Side-chain recognition between a minibinder and a YybH family protein

A phenylalanine on one of the target's helices is the only aromatic residue in this binding site, which otherwise consists largely of aliphatic and charged side chains. The target is a YybH family protein from Micromonosporaceae, and its partner is a helical minibinder of 85 residues.

Target sequence: MGNATDPATPRGALDTLLTAIVAGDADAIVDCYAGVEDLHVFVEGPRWQTVGHTAVAKGWRDFCAAAMSVTAVDITDGPWVHGTDGDAAGEAGALSSLSATVRMSIRTVAGERAVPMRLTWVLRRDTDRWRIVHEHASQPLADPYGVGDWLVTPAAT

Starting binder sequence: VIEKFKKLKEKVGDAFDLSKGVVVQIFRAESGSFNFSEKQIREMALVLLESSATYLEKNGMKEDAKELRELIENNFDELVEYLSQ

Structure prediction before any mutation:
Amino acid sequence: MGNATDPATPRGALDTLLTAIVAGDADAIVDCYAGVEDLHVFVEGPRWQTVGHTAVAKGWRDFCAAAMSVTAVDITDGPWVHGTDGDAAGEAGALSSLSATVRMSIRTVAGERAVPMRLTWVLRRDTDRWRIVHEHASQPLADPYGVGDWLVTPAAT
Amino acid sequence: VIEKFKKLKEKVGDAFDLSKGVVVQIFRAESGSFNFSEKQIREMALVLLESSATYLEKNGMKEDAKELRELIENNFDELVEYLSQ
Repeated sequence: MGNATDPATPRGALDTLLTAIVAGDADAIVDCYAGVEDLHVFVEGPRWQTVGHTAVAKGWRDFCAAAMSVTAVDITDGPWVHGTDGDAAGEAGALSSLSATVRMSIRTVAGERAVPMRLTWVLRRDTDRWRIVHEHASQPLADPYGVGDWLVTPAAT
Repeated sequence: VIEKFKKLKEKVGDAFDLSKGVVVQIFRAESGSFNFSEKQIREMALVLLESSATYLEKNGMKEDAKELRELIENNFDELVEYLSQ
């Protein structure tokens, strides 16, 4: 009875995903996503979007086969949980959303780089675990309008 | 050299475009823009090309991976110029 199904809660599902990403375990990563045709993912280019489990799985498997690896994912703010409580087992079909800012450490042949990302996950309770049905990843443009932080502290120059 | 690379790139397929996107994301986060220095462009090219060679190797195309790595070692400047177009 101390052997709960992992990931039985929304927060546990997120932890499982991030652990699998750092392990470079494509099968474990893919298992975190719902096996449905309407699985929907936004990642930054070149693709506008990725739809369906097959396409999402291929993207992760191709990434894991490249000479780039995620060595750490540090949550810098969050996770913010909406819908079903992040620690709840939930009923089948229940929804929970989690959002966070993270810092991803990515090792390449040209060295390790830190990549800030903003992410949202929408999870749905499957039979014995929560699975991702939608993911949105983005990086902000630094100053898209050339005006700086217009809610700002006074400028020094 | 470029015709050999194009054939190898074709074998990498859609994974090449994925890797290119990831490389751009990594270096944009570092620079804050798409205005990459010559040093950054060469590092980006190296990461993209070595990722492609690793992809070929992991997918059972060991001879193709070796050929690509030889192109990287012997013809890097020409590959960078091609990728920078």

Every structure and binding effect described here is computed rather than measured.

At the outset, binder helix 2 runs from target D62 and that phenylalanine, F63, to the strand residues I106, R113 and V115. Helix 3 lies against the target loops around A66 and V109. Each mutant is compared with the parent sequence, meaning the best design so far, and mutations are always in the binder.

1. Q25->M with F27->Y is predicted to stabilize the complex. On helix 2, Q25 lies against target E44, whereas methionine reaches target V115 and M117. Either ring at position 27 rests on target R113. The added nonpolar packing is a plausible cause, although the two effects cannot be separated. Both mutations enter the parent sequence.

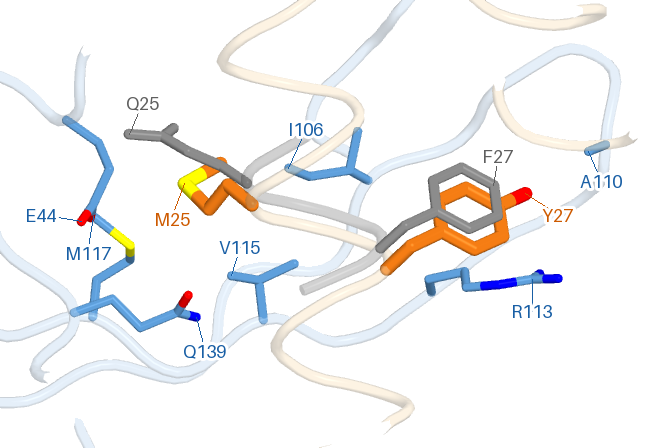
Q25->M and F27->Y near target E44, R113, V115 and M117, with old side chains gray, new ones orange and target residues blue. Each close-up shows one of several predicted models, with close polar atoms joined by dashes; the text counts only contacts that most of the models share.

2. The mutant carrying L18->I and E30->D is expected to be a much weaker binder. In helix 2, isoleucine keeps leucine's contact with target F63 but exchanges D62 for G59. Aspartate preserves the salt bridge to target R113, yet no longer packs against it as the longer glutamate does. Either change in shape may be costly, even with the charge pair intact.

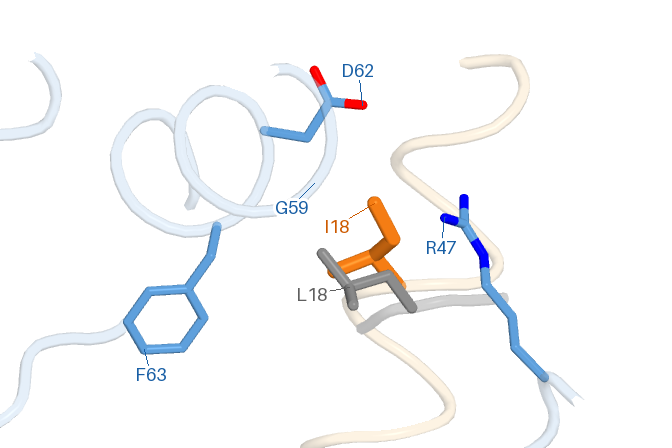
L18->I beside target G59, D62 and F63.

3. With S51->N and K62->E, the design is predicted to bind better. S51, on helix 3, hydrogen bonds to the backbone of target A66. The longer asparagine bonds instead to the backbone of target A67 and M68 and rests against M68. An amide suits a loop with available backbone groups, which may outweigh the loss of the backbone bond between binder Y55 and target A65. Binder position 62, on helix 4, has no lasting contact in either form, though it could contribute indirectly. Both mutations are carried forward.

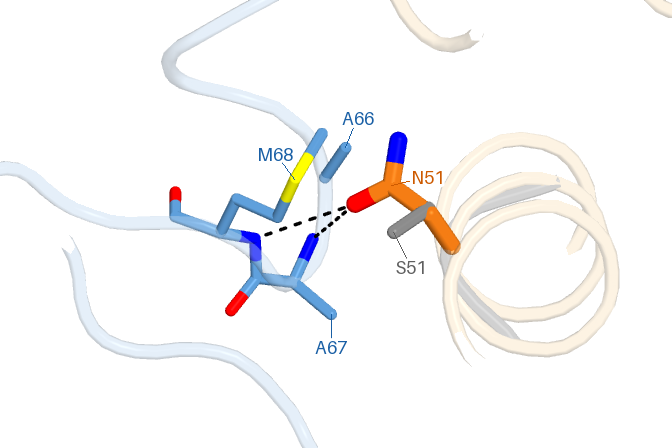
S51->N beside target A66, A67 and M68.

4. Combining S19->D and I26->Q is expected to reduce affinity sharply. In helix 2 of the parent sequence, S19 grazes target M68, while I26 nestles among target I106, R113 and V115. The mutant cannot be placed reliably, so its contacts are unknown. Putting polar groups against largely nonpolar surfaces is a likely liability.

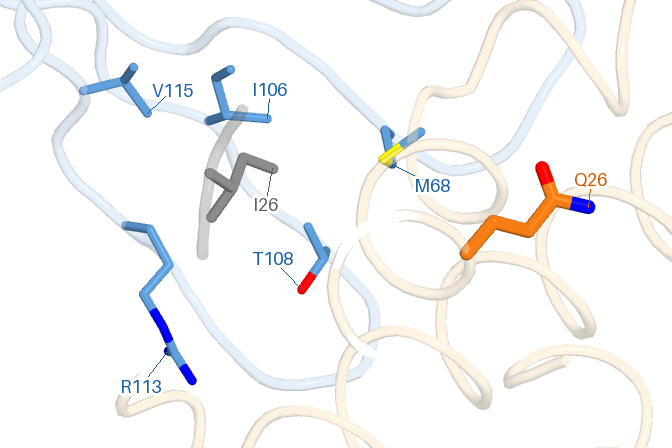
I26->Q, overlaid on the parent sequence's pose, with target I106, R113 and V115.

5. L18->F alone is predicted to destabilize the complex greatly. Leucine touches target G59, D62 and F63, but phenylalanine retains only F63. A new contact between binder E43 and target A110 does not compensate. Since both side chains are hydrophobic, the fit against this target helix seems to depend on shape.

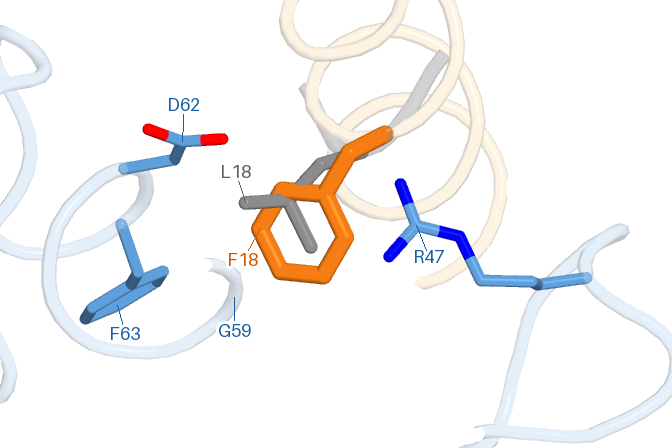
L18->F with target G59, D62 and F63.

6. The pair D14->M and D17->E gives a design predicted to bind far worse. D14, on helix 2, forms a salt bridge with target K58, despite the like charge of target D62 nearby. Methionine gives this up and only brushes target P46 and R47, while either acid at position 17 scarcely meets target P46. The missing salt bridge may matter, as may the loss of binder M25's backbone hydrogen bond to target Q139.

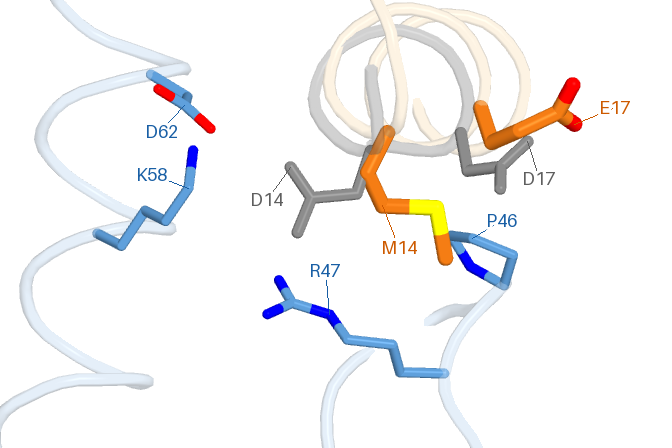
D14->M and D17->E near target P46, R47, K58 and D62.

7. M25->H together with K58->Y is expected to reduce affinity substantially. Histidine still meets target E44 and V115 and hydrogen bonds to Q139, but lacks methionine's contact with M117. On helix 3, tyrosine stays against target A65 without lysine's hydrogen bond to the A66 backbone. Each mutation removes an interaction, so either could be responsible.

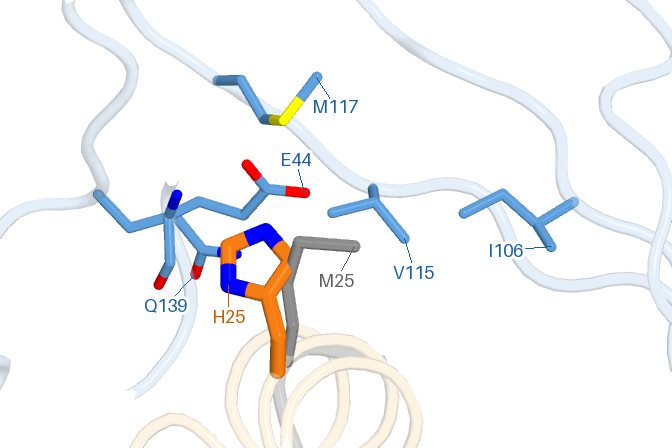
M25->H among target E44, V115, M117 and Q139.

8. From A15->G and V47->I comes a mutant expected to be a far weaker binder. A15 sits against target D62, which glycine hardly reaches, and the neighboring salt bridge from binder D14 to target K58 disappears. Glycine may also loosen helix 2. On helix 3, isoleucine meets the same target residues as valine (M68, T108, V109 and A110), so its contacts offer no explanation.

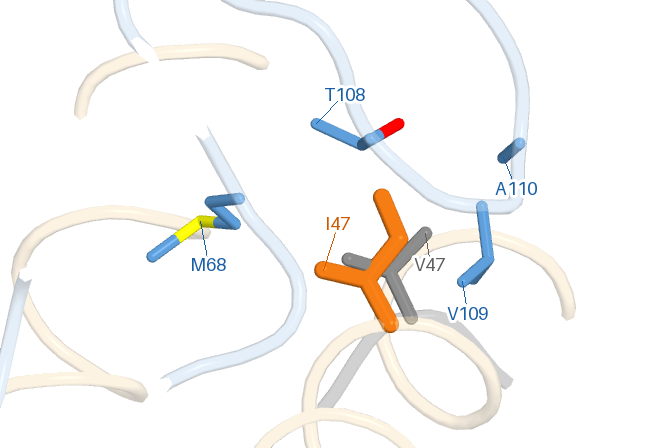
V47->I beside target M68, T108, V109 and A110.

9. L46->R with N51->L is predicted to destabilize the complex severely, and no dependable binding arrangement emerges. Both positions lie on helix 3, where L46 only skims target V109 and N51 bonds to the backbone of target A67 and M68. A leucine side chain cannot make those hydrogen bonds, which may explain the result, although the added arginine could share the blame.

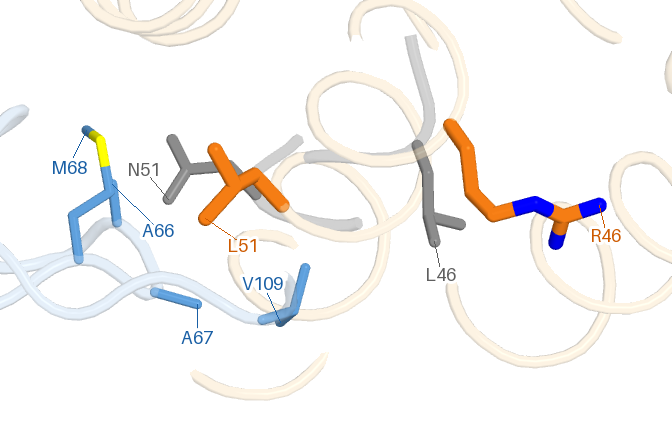
N51->L and L46->R with target A66, A67, M68 and V109.

10. The double truncation L18->A and R28->A is predicted to bind much worse. A18 keeps target D62 but falls short of G59 and F63. Farther along helix 2, R28 bonds to the backbone of target Q139 and P140 and leans on L141, whereas alanine has only a glancing contact with Q139. Both small side chains probably leave useful surface uncovered.

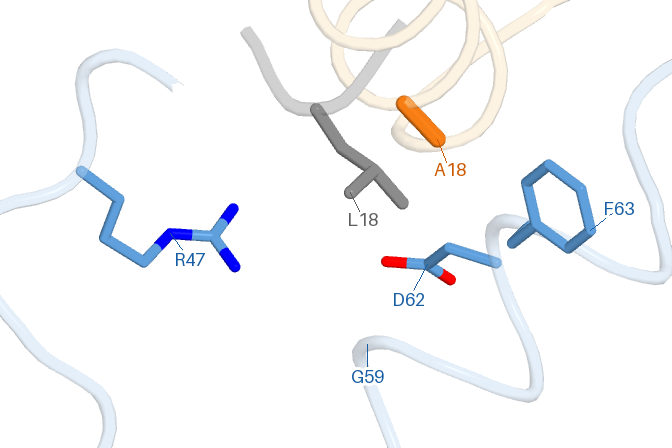
L18->A facing target G59, D62 and F63.

11. Introducing L18->M and E30->R is expected to reduce affinity greatly. The mutant's position on the target is too uncertain for contacts to be assigned. Arginine replaces the acidic partner of target R113 with a like charge, and flexible methionine may fit less snugly than leucine beside target F63. Either could account for the loss.

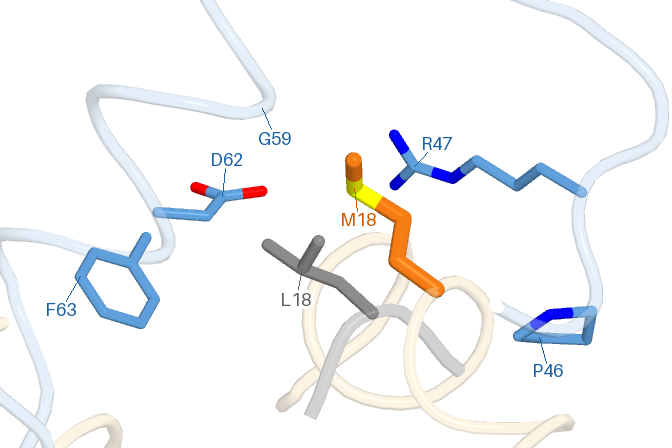
L18->M, superimposed on the parent sequence's pose, near target G59, D62 and F63.

12. With M25->L and K58->P, the design is expected to be a much weaker binder, and it finds no well-defined pose. Branched leucine may not reproduce methionine's reach across target V115 and M117. Proline cannot supply lysine's hydrogen bond to target A66 and may distort helix 3, so the result says little about leucine alone.

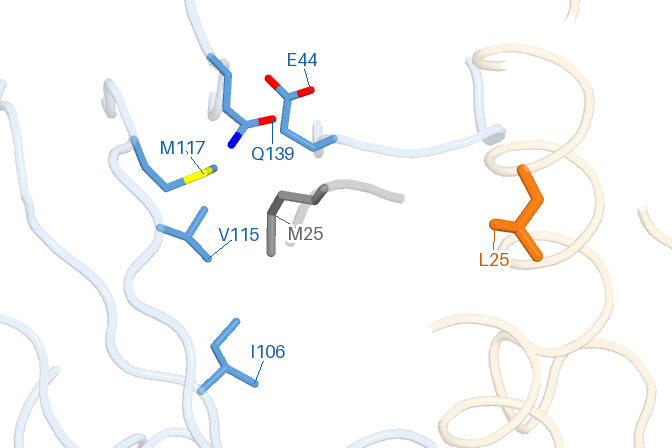
M25->L, laid over the parent sequence's pose, with target V115, M117 and Q139.

13. The single mutant I26->F is predicted to bind far worse. The ring keeps isoleucine's contacts with target I106 and V115 but loses R113, and adjacent binder M25 loses its backbone bond to target Q139. The extra bulk may shift helix 2 against the target strands.

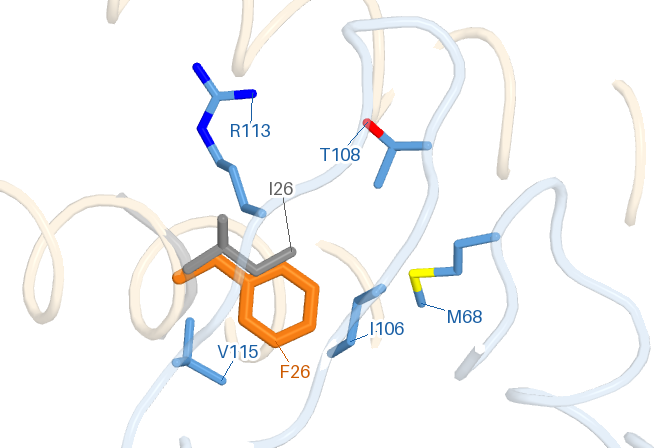
I26->F among target I106, R113 and V115.

14. R28->E with F34->W is predicted to destabilize the complex. R28's bonds to the target backbone and its packing against target L141 vanish, as does the faint contact of binder loop residue F34 with L141. Neither replacement engages the target consistently. Unlike arginine, a charged glutamate cannot donate hydrogen bonds to backbone carbonyls, which may be part of the cost.

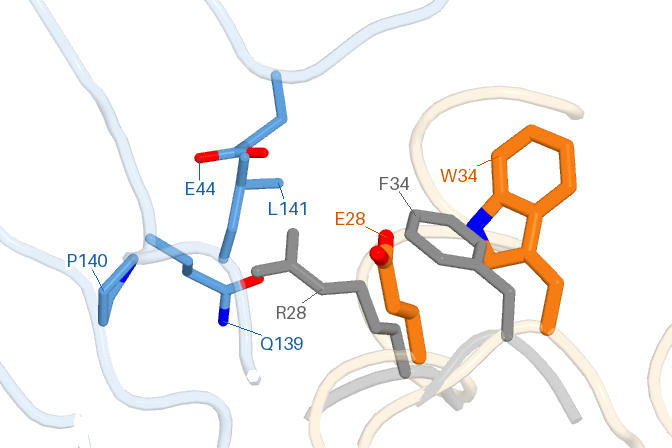
R28->E and F34->W near target Q139, P140 and L141.

15. S19->F alone is expected to enhance affinity. Where serine merely grazes target M68, the ring lies against D62, A66 and M68. It appears to fill unused space where the target helix gives way to a loop. Binder R28 loses its bond to target P140 and binder V47 its contact with target V109, but the new packing seems to outweigh both. F19 joins the parent sequence.

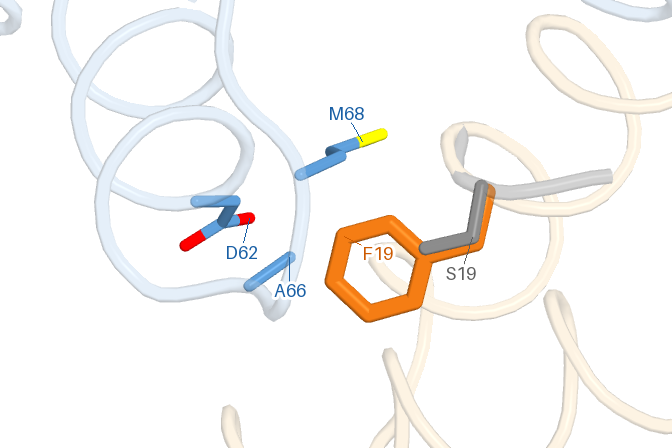
S19->F beside target D62, A66 and M68.

16. Pairing I26->F with Y55->N is predicted to destabilize the complex greatly, leaving no trustworthy pose. F26 is already unfavorable by itself in mutant 13. On helix 3, Y55 rests on target D62 and shares a backbone hydrogen bond with target A65. The smaller asparagine may sacrifice that packing, but its own effect is unresolved.

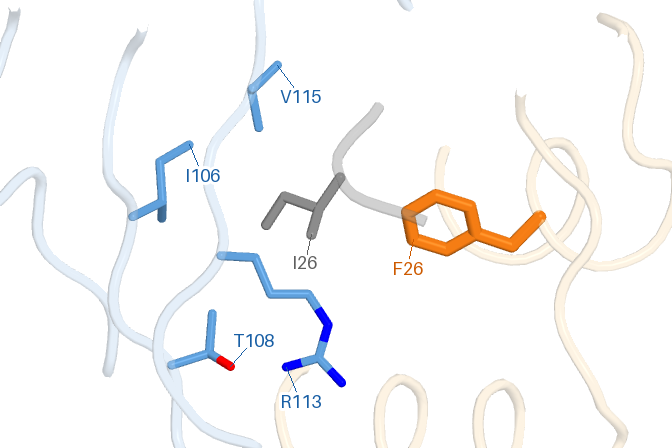
I26->F, placed on the parent sequence's pose, with target I106, T108, R113 and V115.

The best design is mutant 15, which carries S19->F, Q25->M, F27->Y, S51->N and K62->E. It is predicted to bind far better than the starting design, and its interface is modelled with confidence.

Final binder sequence: VIEKFKKLKEKVGDAFDLFKGVVVMIYRAESGSFNFSEKQIREMALVLLENSATYLEKNGMEEDAKELRELIENNFDELVEYLSQ

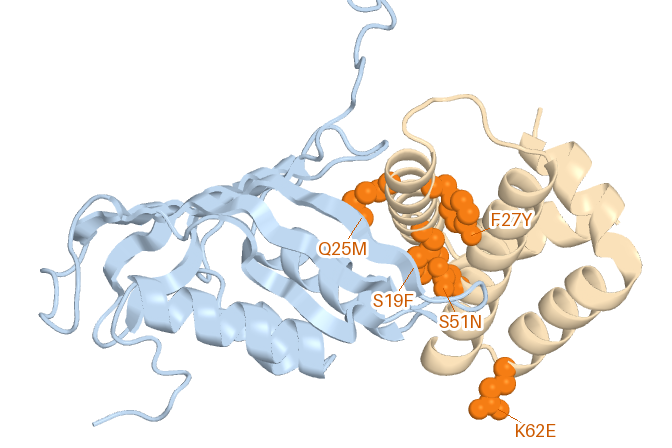
The whole final complex, with the target pale blue, the binder pale orange and side chains that differ from the start as orange spheres.

Against this target, the predictions favor a closely fitted nonpolar face on binder helix 2. It has leucine at 18 and valine at 22 against target F63, phenylalanine at 19 over target A66 and M68, and methionine at 25 and isoleucine at 26 on the strands around target V115. The evidence is clearest at binder positions 18, 19 and 26, each tested alone: phenylalanine is favored in place of the small serine, and disfavored where an aliphatic side chain already fits.

Around this face, the favored designs pair binder D14 with target K58, and binder E30 and E43 with target R113. They also offer the N51 amide to the target loop backbone and keep R28 beside target L141. These preferences are less certain, since they rest on paired mutations or on contacts alone. The predictions argue against enlarging positions 18 and 26 and, more tentatively, against shrinking the nonpolar face or making it polar, removing the acids' charges, or putting glycine or proline into the contact helices.